A binder for this site has to satisfy two kinds of chemistry at once: strands whose backbone groups need hydrogen-bond partners, and broad hydrophobic surfaces bordered by charged residues. The target is a nicotinamide N-methyltransferase-like protein from Anura (frogs and toads), and the sequence used may be just one domain of it. All structures here are computed, and every effect on binding is a call made from a predicted interface rather than a measurement.

Target sequence: MDRSTRKHYHKHEIDSQDIYDTYFSASADKNLLDEVFIFPMKAVFNASKLGHIKGDTLIDISSSASIFHLLPICTYFKDITILEFNDACLKDLQKWLNKEPGAFDWSHASKIVAELEGCR

Starting binder, a 69-residue minibinder: SDDRLRNDDGRRRVRVGSADKLDEVLESSSDVFILEFPPFPDDGSPSSASISLLAKDDDGDLIELYFSR

This is the structural model for those sequences.
């Protein structure tokens, strides 16, 4: 584990609901969505075009309870492990995985990935 | 399907865990790709969004396959 990664992401309690509402929800400010939601999805989509990244295992390391960045590349892997630095964010990810009430909605991200893959 | 990651292909296994286990996961796995997405520094602002995709080489060292900012 990189020391700088731990220092940057584990020092404070993270309000994952506020992060989702501010940066990732369908209703978030468009300028923020372009920078921290749309751009990462497009970047991962571009990475998926490397032609030989079809493998067995993907490890995701991130600092938020987000999964949208995985959507463009997840079909290339049989096993995906999502590692989260913050306990509250880990609980949110578990809630999402188990389809529990209150889990964050990522359906708008799924639509964007489908559009990227369709390439009208 | 509503969710291509969680259930949509029916054949994908997804697990969540603490990042404190990263070194253990890396050492126990041989054909591994790593996606790193650190959007938020300590102050909670998105100072820059960057994406790294890494793979383990034959010697077990991490090499960067893709980086975007």
């Amino acid at each position: 584990m990189d020391r700088s990664t731990r220092k940057h992401y584990h020092k404070h309690e993270i309000d994952s609901q506020d992060i989702y509402d501010t940066y990732f929800s369908a209703s978030a400010d468009k300028n923020l969505l372009d920078e921290v939601f749309i751009f990462p999805m497009k970047a991962v989509f571009n990475a998926s075009k490397l032609g030989h990244i079809k493998g067995d295992t993907l490890i995701d390391i991130s600092s938020s309870a987000s999964i949208f960045h995985l959507l463009p590349i997840c079909t290339y892997f049989k096993d995906i492990t999502i590692l989260e630095f913050n306990d509250a964010c880990l609980k949110d990810l578990q809630k999402w995985l188990n389809k529990e009430p209150g889990a964050f909605d990522w359906s708008h991200a799924s639509k964007i990935v489908a559009e990227l893959e369709g390439c009208r | 399907s509503d969710d291509r990651l969680r259930n949509d292909d029916g054949r994908r296994r997804v697990r969540v865990g603490s990042a404190d286990k990263l070194d253990e996961v890396l050492e126990s796995s041989s054909d591994v790709f790593i996606l790193e997405f650190p959007p938020f520094p300590d102050d909670g602002s998105p100072s820059s969004a960057s994406i790294s995709l890494l793979a383990k080489d034959d010697d077990g060292d991490l090499i960067e396959l893709y980086f975007s900012r």

The binder's first two strands pair with target strands, while its first helix lies against the target's Leu71, Cys74 and Trp96. Each design adds mutations to the reference, meaning the best design so far, and is compared with it. The starting binder is the first reference.

All told, the D2E/G17L/S18R design is predicted to bind the target more strongly. In the binder's first helix, Asp2 offers only a backbone hydrogen bond to target Ser110, whereas the longer Glu2 also hydrogen-bonds to target Trp96 and the backbone of Trp106 and Ser107, despite the like charge of Asp105 nearby. In the first strand, Leu17 keeps the glycine's backbone pairing and adds packing against target Thr81. Arg18 replaces a serine that hardly reaches the target and forms a salt bridge with target Asp87. Any of the three may contribute, and all carry forward in the new reference.

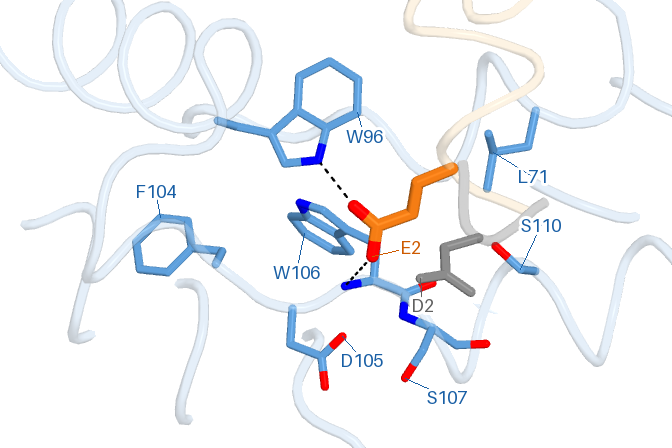
D2E near target Trp96, Trp106 and Ser107, with the old binder laid onto the new pose; in close-ups the old side chain is gray, the new one orange and target residues blue. The close-ups each come from a single predicted structure, whose polar contacts are dashed; only those that persist from model to model count as bonds in the text.

With F33Y/A49F, predicted affinity is about the same. In the binder's second strand, Tyr33 keeps the phenylalanine's packing against target Ile53 and Phe77 and adds hydrogen bonds to the backbone of His52 and Lys54. Loop residue 49 trades target Phe39 for Val36. The new bonds may only repay the cost of taking a hydroxyl out of water. Neither mutation is kept.

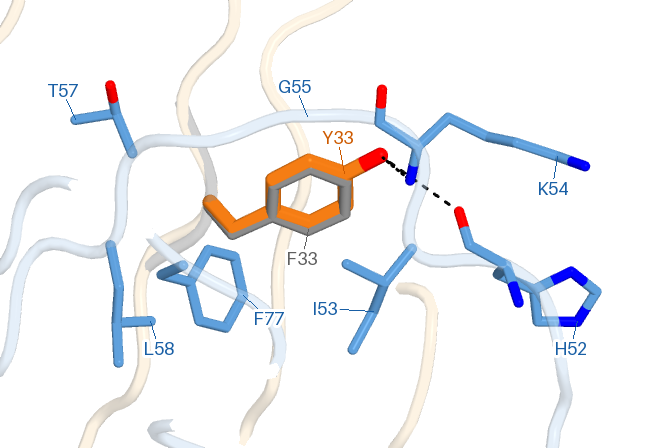
F33Y among target His52, Ile53, Lys54 and Phe77.

For L17Y/Y66D, we'd expect much weaker binding than the reference's. Binder Tyr17 retains the leucine's contacts and also reaches target Leu83. In the fourth strand, however, Tyr66 lies across target Ala43, Asn46, Ala47 and Leu50, and Asp66 merely grazes Leu50. Replacing a broad ring with a short charged group on this mostly nonpolar helix face is the likelier cause, though the two mutations are not separated.

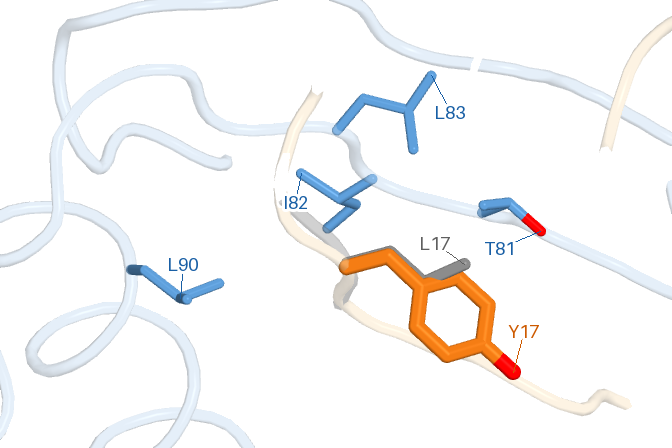
L17Y beside target Thr81, Ile82 and Leu83.

When F33M/I34V is applied, the interaction should strengthen. Binder Met33 preserves the backbone pairing and the packing against target Ile53 and Phe77, giving up the ring's contacts with His52, Lys54 and Gly55. Val34 touches target Ile59 and Ile61 just as isoleucine does, and binder Asp31 gains a backbone pairing with target Asp56. Slimmer hydrophobic side chains may let the strands settle together better. The design becomes the reference, with both mutations retained.

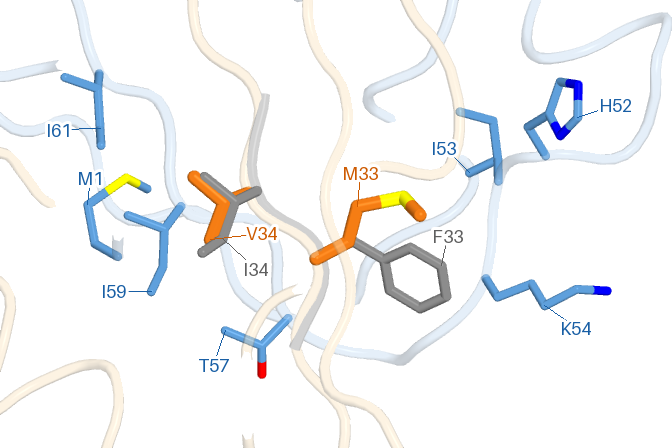
F33M/I34V with target Ile53, Thr57, Ile59 and Ile61.

M33H seems, in the prediction, to hurt binding badly. Binder His33 keeps the methionine's contacts and adds target Lys54 and Gly55, including a hydrogen bond to the Lys54 backbone, but the Asp31 pairing with target Asp56 disappears. Phenylalanine and tyrosine are accommodated here, so a ring as such is unlikely to be the problem. More plausibly, the polar imidazole is a poor partner for target Ile53 and Phe77.

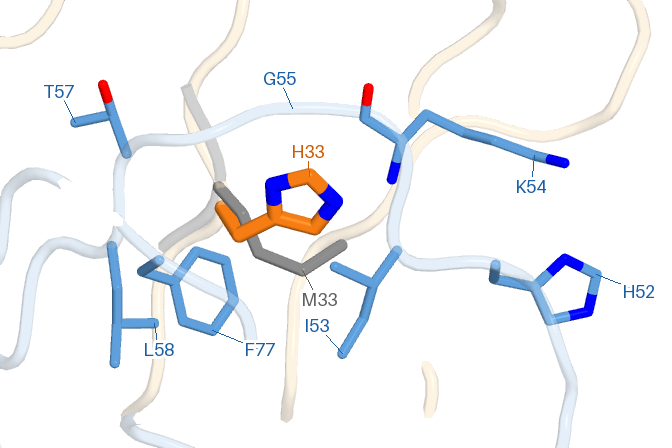
M33H near target Ile53, Lys54 and Phe77.

Carrying V16I, the binder forms a stronger predicted interaction than the reference does. In the first strand, Val16 packs against target Ile82 and Leu93. Ile16 leaves Ile82 and spreads along the target helix, meeting Leu90, Leu93, Gln94 and Leu97. The extra carbon probably fills this leucine-rich surface better while keeping the branched shape that suits a strand. Binder Arg11 also gains a salt bridge with target Asp79. This design is the new reference.

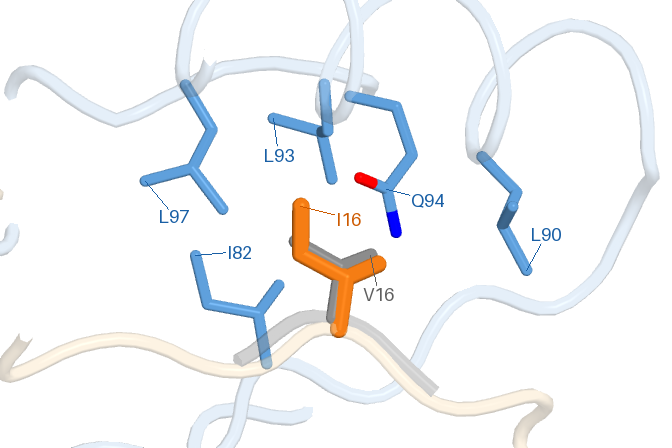
V16I with target Leu90, Leu93, Gln94 and Leu97.

Overall, the Y66F design is expected to bind more weakly. In the current reference, binder Tyr66 hydrogen-bonds to the backbone of target Ala43 and rests against Ala47 and His52. Phe66 packs against both alanines but loses the bond and the histidine contact. The hydroxyl therefore appears useful for anchoring the ring, although distant contacts from binder Arg6 and Arg11 are also lost.

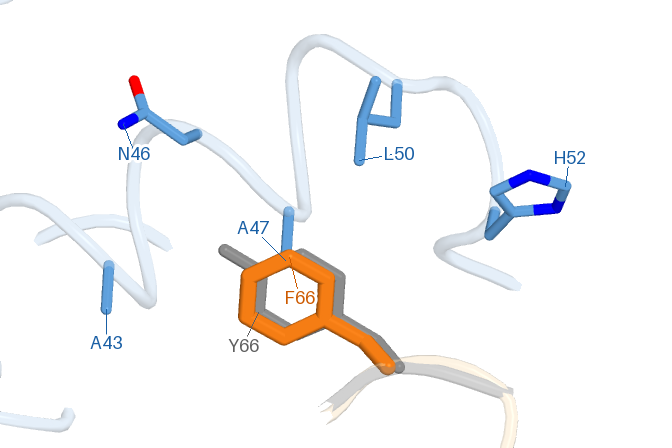
Y66F beside target Ala43, Ala47 and His52.

With R11E/E36R/S52P, predicted affinity falls sharply. Binder loop residue Arg11 bonds to target Asp79 and the backbone of Lys78, while Glu11, now sharing the aspartate's charge, makes no lasting contact. Binder Arg36 keeps the glutamate's contact with target Ile61 but loses Ser4. Position 52 stays off the target, though proline there could distort the binder's third strand. Both the charge reversal at 11 and the proline are plausible causes.

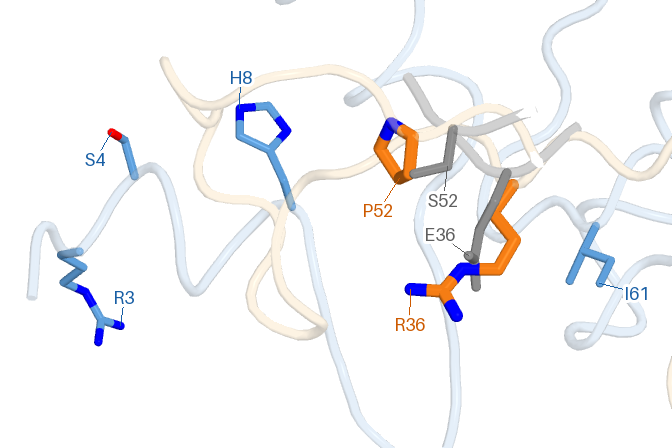
E36R/S52P with target Arg3, Ser4, His8 and Ile61.

We'd expect V25K/L35S/D42E to bind far less well than the reference. Val25, in the binder's second helix, packs against target Ile59 and Thr81; Lys25 only brushes Ile59. Binder Ser35 keeps the leucine's strand pairing and adds a hydrogen bond to target Asp60, while loop residue 42 loses a marginal contact with target Lys11. Swapping two hydrophobic side chains for polar ones probably costs more than the new bond returns.

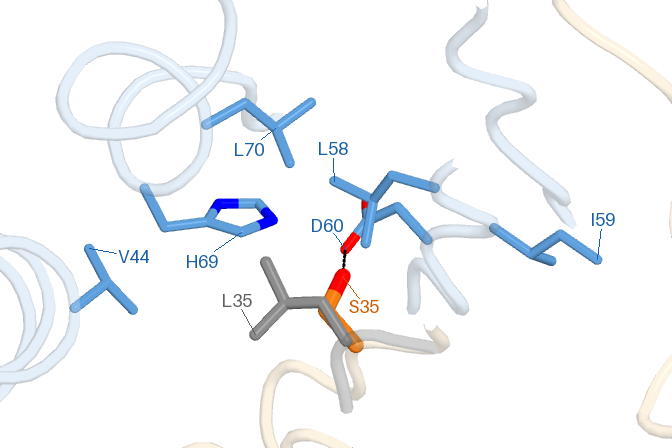
L35S near target Leu58, Asp60 and His69.

Once E2V/D3E/D31L is introduced, the interaction should weaken greatly. Binder Val2 touches target Trp96 and Trp106 but cannot make the glutamate's side-chain hydrogen bonds. Glu3 preserves the aspartate's salt bridge with target Lys99. Leu31, in the loop before the binder's second strand, moves its backbone pairing from target Asp56 and Thr57 to Thr57 and Ile59, and packs against Leu58 and Phe77. The whole pose shifts, suggesting that the new hydrophobic contacts come at the expense of the original strand alignment.

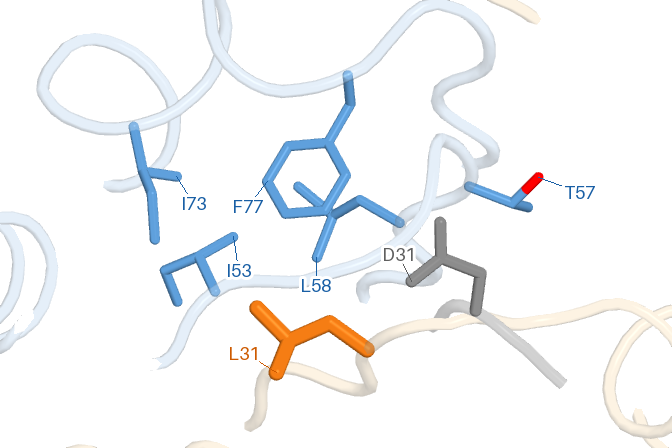
D31L near target Thr57, Leu58 and Phe77, with the old binder laid onto the new pose.

L35I/S50P appears to reduce predicted binding. Binder Ile35 keeps the leucine's pairing with target Ile59 and Ile61 and adds packing against Leu58, Asp60 and His69. In a binder loop, Pro50 loses the serine's faint contact with target Phe39. These local changes do not readily explain the result, though binder Glu2 also loses its bonds to the backbone of target Trp106 and Ser107.

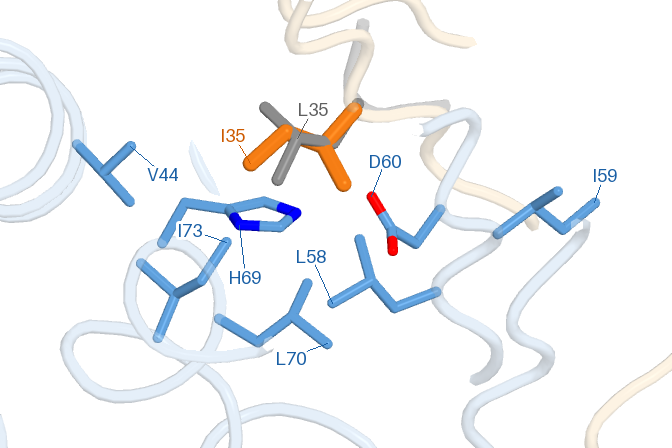
L35I with target Leu58, Asp60 and His69.

Carrying E2D, the binder is modelled to interact more weakly than the reference. Asp2 still hydrogen-bonds to target Trp96, and its backbone bonds to Ser110, but it no longer engages Trp106 or Ser107. The charge is unchanged, so this isolated reversal suggests that glutamate's extra reach matters and that it contributes to the gain from D2E/G17L/S18R.

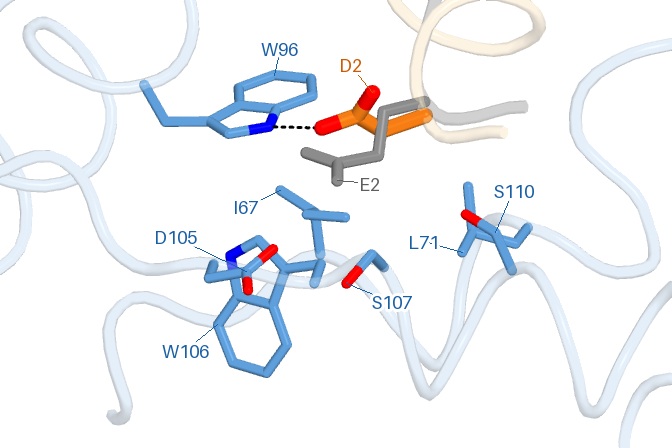
E2D near target Trp96, Trp106, Ser107 and Ser110.

On balance, the L53V design is predicted to bind more weakly. In the binder's third strand, Leu53 only skims target Ala47 and Ile53, whereas Val53 packs against Ile53. That contact does not account for the decline. The shorter side chain may alter the binder's own packing, as hinted by binder Leu65 losing target Lys54.

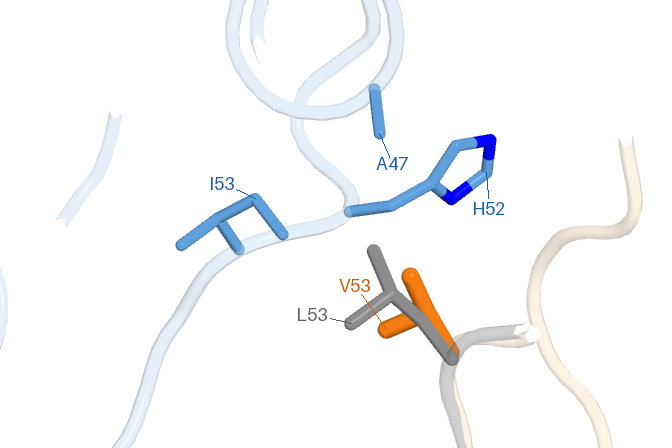
L53V beside target Ala47, His52 and Ile53.

With R6Q/L35I, predicted affinity drops. Arg6, in the binder's first helix, hydrogen-bonds to the backbone of target Trp96 and Leu97 and packs against both, as well as Lys99. Gln6 retains only a glancing contact with Lys99. Binder Ile35 again adds packing, now including target Val44. Arginine's bonds at the end of the target helix may outweigh its repulsion from the lysine, but L35I could share responsibility.

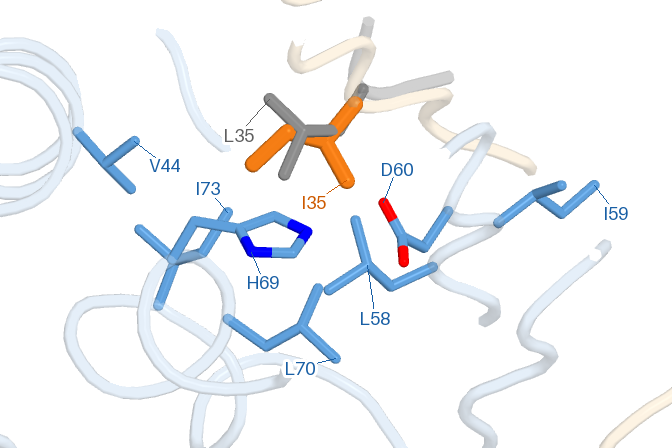
L35I among target Val44, Leu58, Asp60 and His69.

For L5Y/A49F/A55L, we'd expect binding well below the reference's. Binder Leu5 nestles among target Ile67, Leu70, Leu71, Cys74 and Trp96, of which Tyr5 keeps only Leu71 and Cys74. Binder Phe49 and Leu55 replace alanines that scarcely meet the target, reaching target Val36 and Pro40, and target His52, respectively. A49F also appears in an earlier neutral design, so suspicion falls mainly on the tyrosine, which may be too bulky and polar for the leucine's pocket.

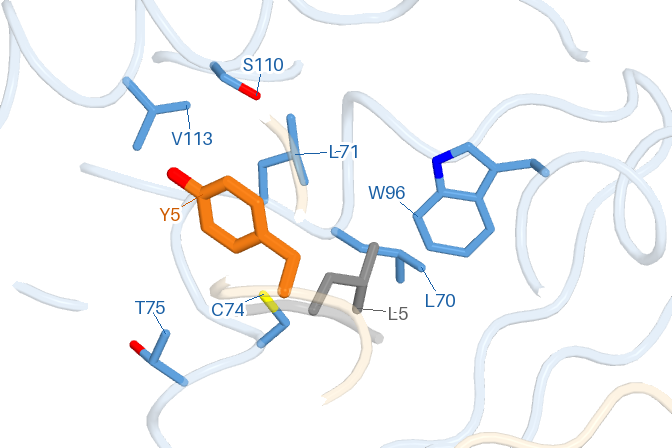
L5Y near target Leu70, Leu71, Cys74 and Trp96.

When P46L is applied, predicted binding stays about level. Pro46, in a binder loop, touches target Val36, and Leu46 adds Tyr23. Meanwhile binder Phe37 loses target Ser62 and binder Pro39 loses target His8, which may offset the added packing. The reference keeps its proline.

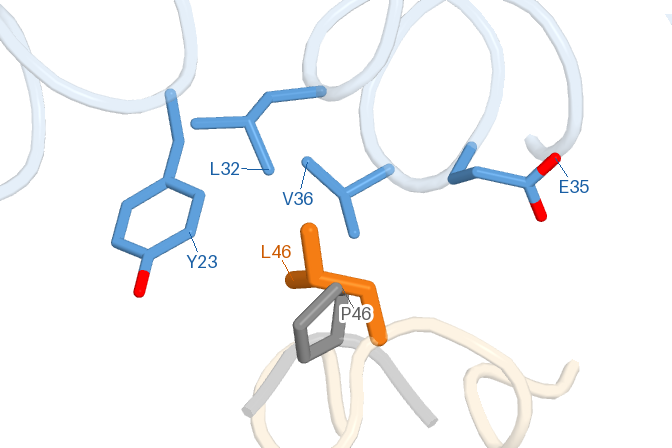
P46L beside target Tyr23, Leu32 and Val36.

E2D/L35I/F37L looks very damaging to predicted binding. Binder Asp2 again misses target Trp106 and Ser107, and Ile35 again adds packing against target Leu58, Asp60 and His69. Just past the binder's second strand, Leu37 meets the same target residues as Phe37, namely Pro40, Ser62, Phe68 and His69, and adds a backbone hydrogen bond to Ser62. The decline exceeds that of E2D alone, perhaps because leucine fills this aromatic pocket less fully, although L35I may also contribute.

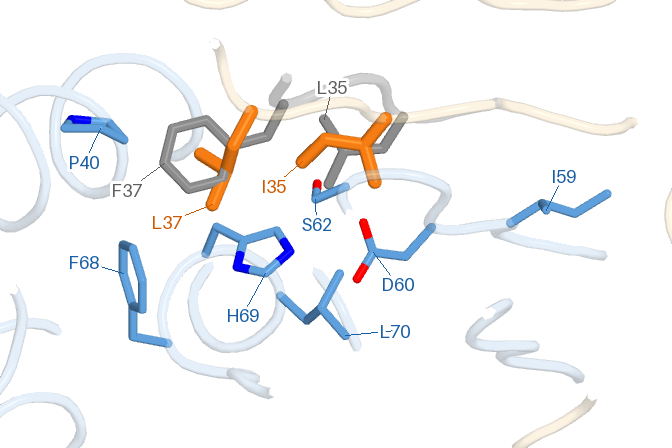
L35I/F37L with target Pro40, Asp60, Ser62, Phe68 and His69.

The best design overall is the reference reached with V16I, which differs from the start by D2E/V16I/G17L/S18R/F33M/I34V. Its interface is predicted with confidence, and its computed binding is far better than the starting binder's.

Final binder: SEDRLRNDDGRRRVRILRADKLDEVLESSSDVMVLEFPPFPDDGSPSSASISLLAKDDDGDLIELYFSR

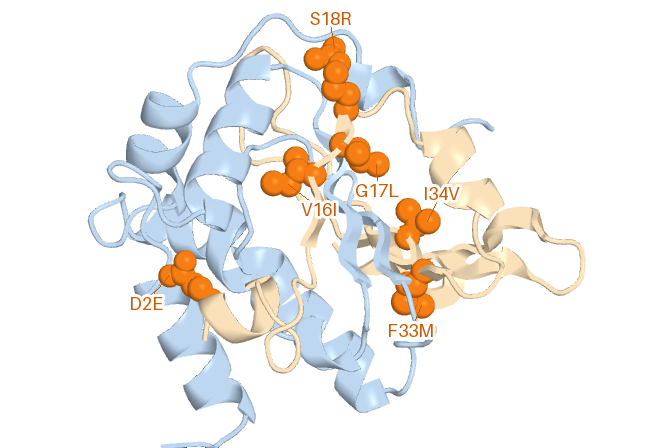
The whole final complex, with the target pale blue, the binder pale orange and side chains that differ from the start as orange spheres.

The predictions favor a binder that pairs its backbone along two target strands, Ile80 to Glu84 and Thr57 to Ile61, and supports that pairing with well-fitted hydrophobic side chains. Single mutations support binder Ile16 against the target's leucine-rich helix, a hydrophobic residue such as Met33 against target Ile53 and Phe77, and retaining binder Leu53. They also favor binder Glu2 for its reach to the backbone of target Trp106 and Ser107, and Tyr66 for its hydroxyl's bond to target Ala43.

Combined mutations suggest, less firmly, keeping the binder's hydrophobic Leu5, Leu17, Val25, Val34, Leu35 and Phe37, along with Asp31 at the start of the strand pairing. They also point to arginine at binder positions 6, 11 and 18, facing the backbone of target Trp96 and Leu97, Asp79 and Asp87, respectively. The predictions argue against histidine at 33 and shorter side chains at 2 and 53, and probably against charge at 25 or 66, a bulky ring at 5 and proline within a strand. Extra contacts alone are a poor guide, since added packing from binder positions 35, 46 and 49 never accompanies a predicted gain.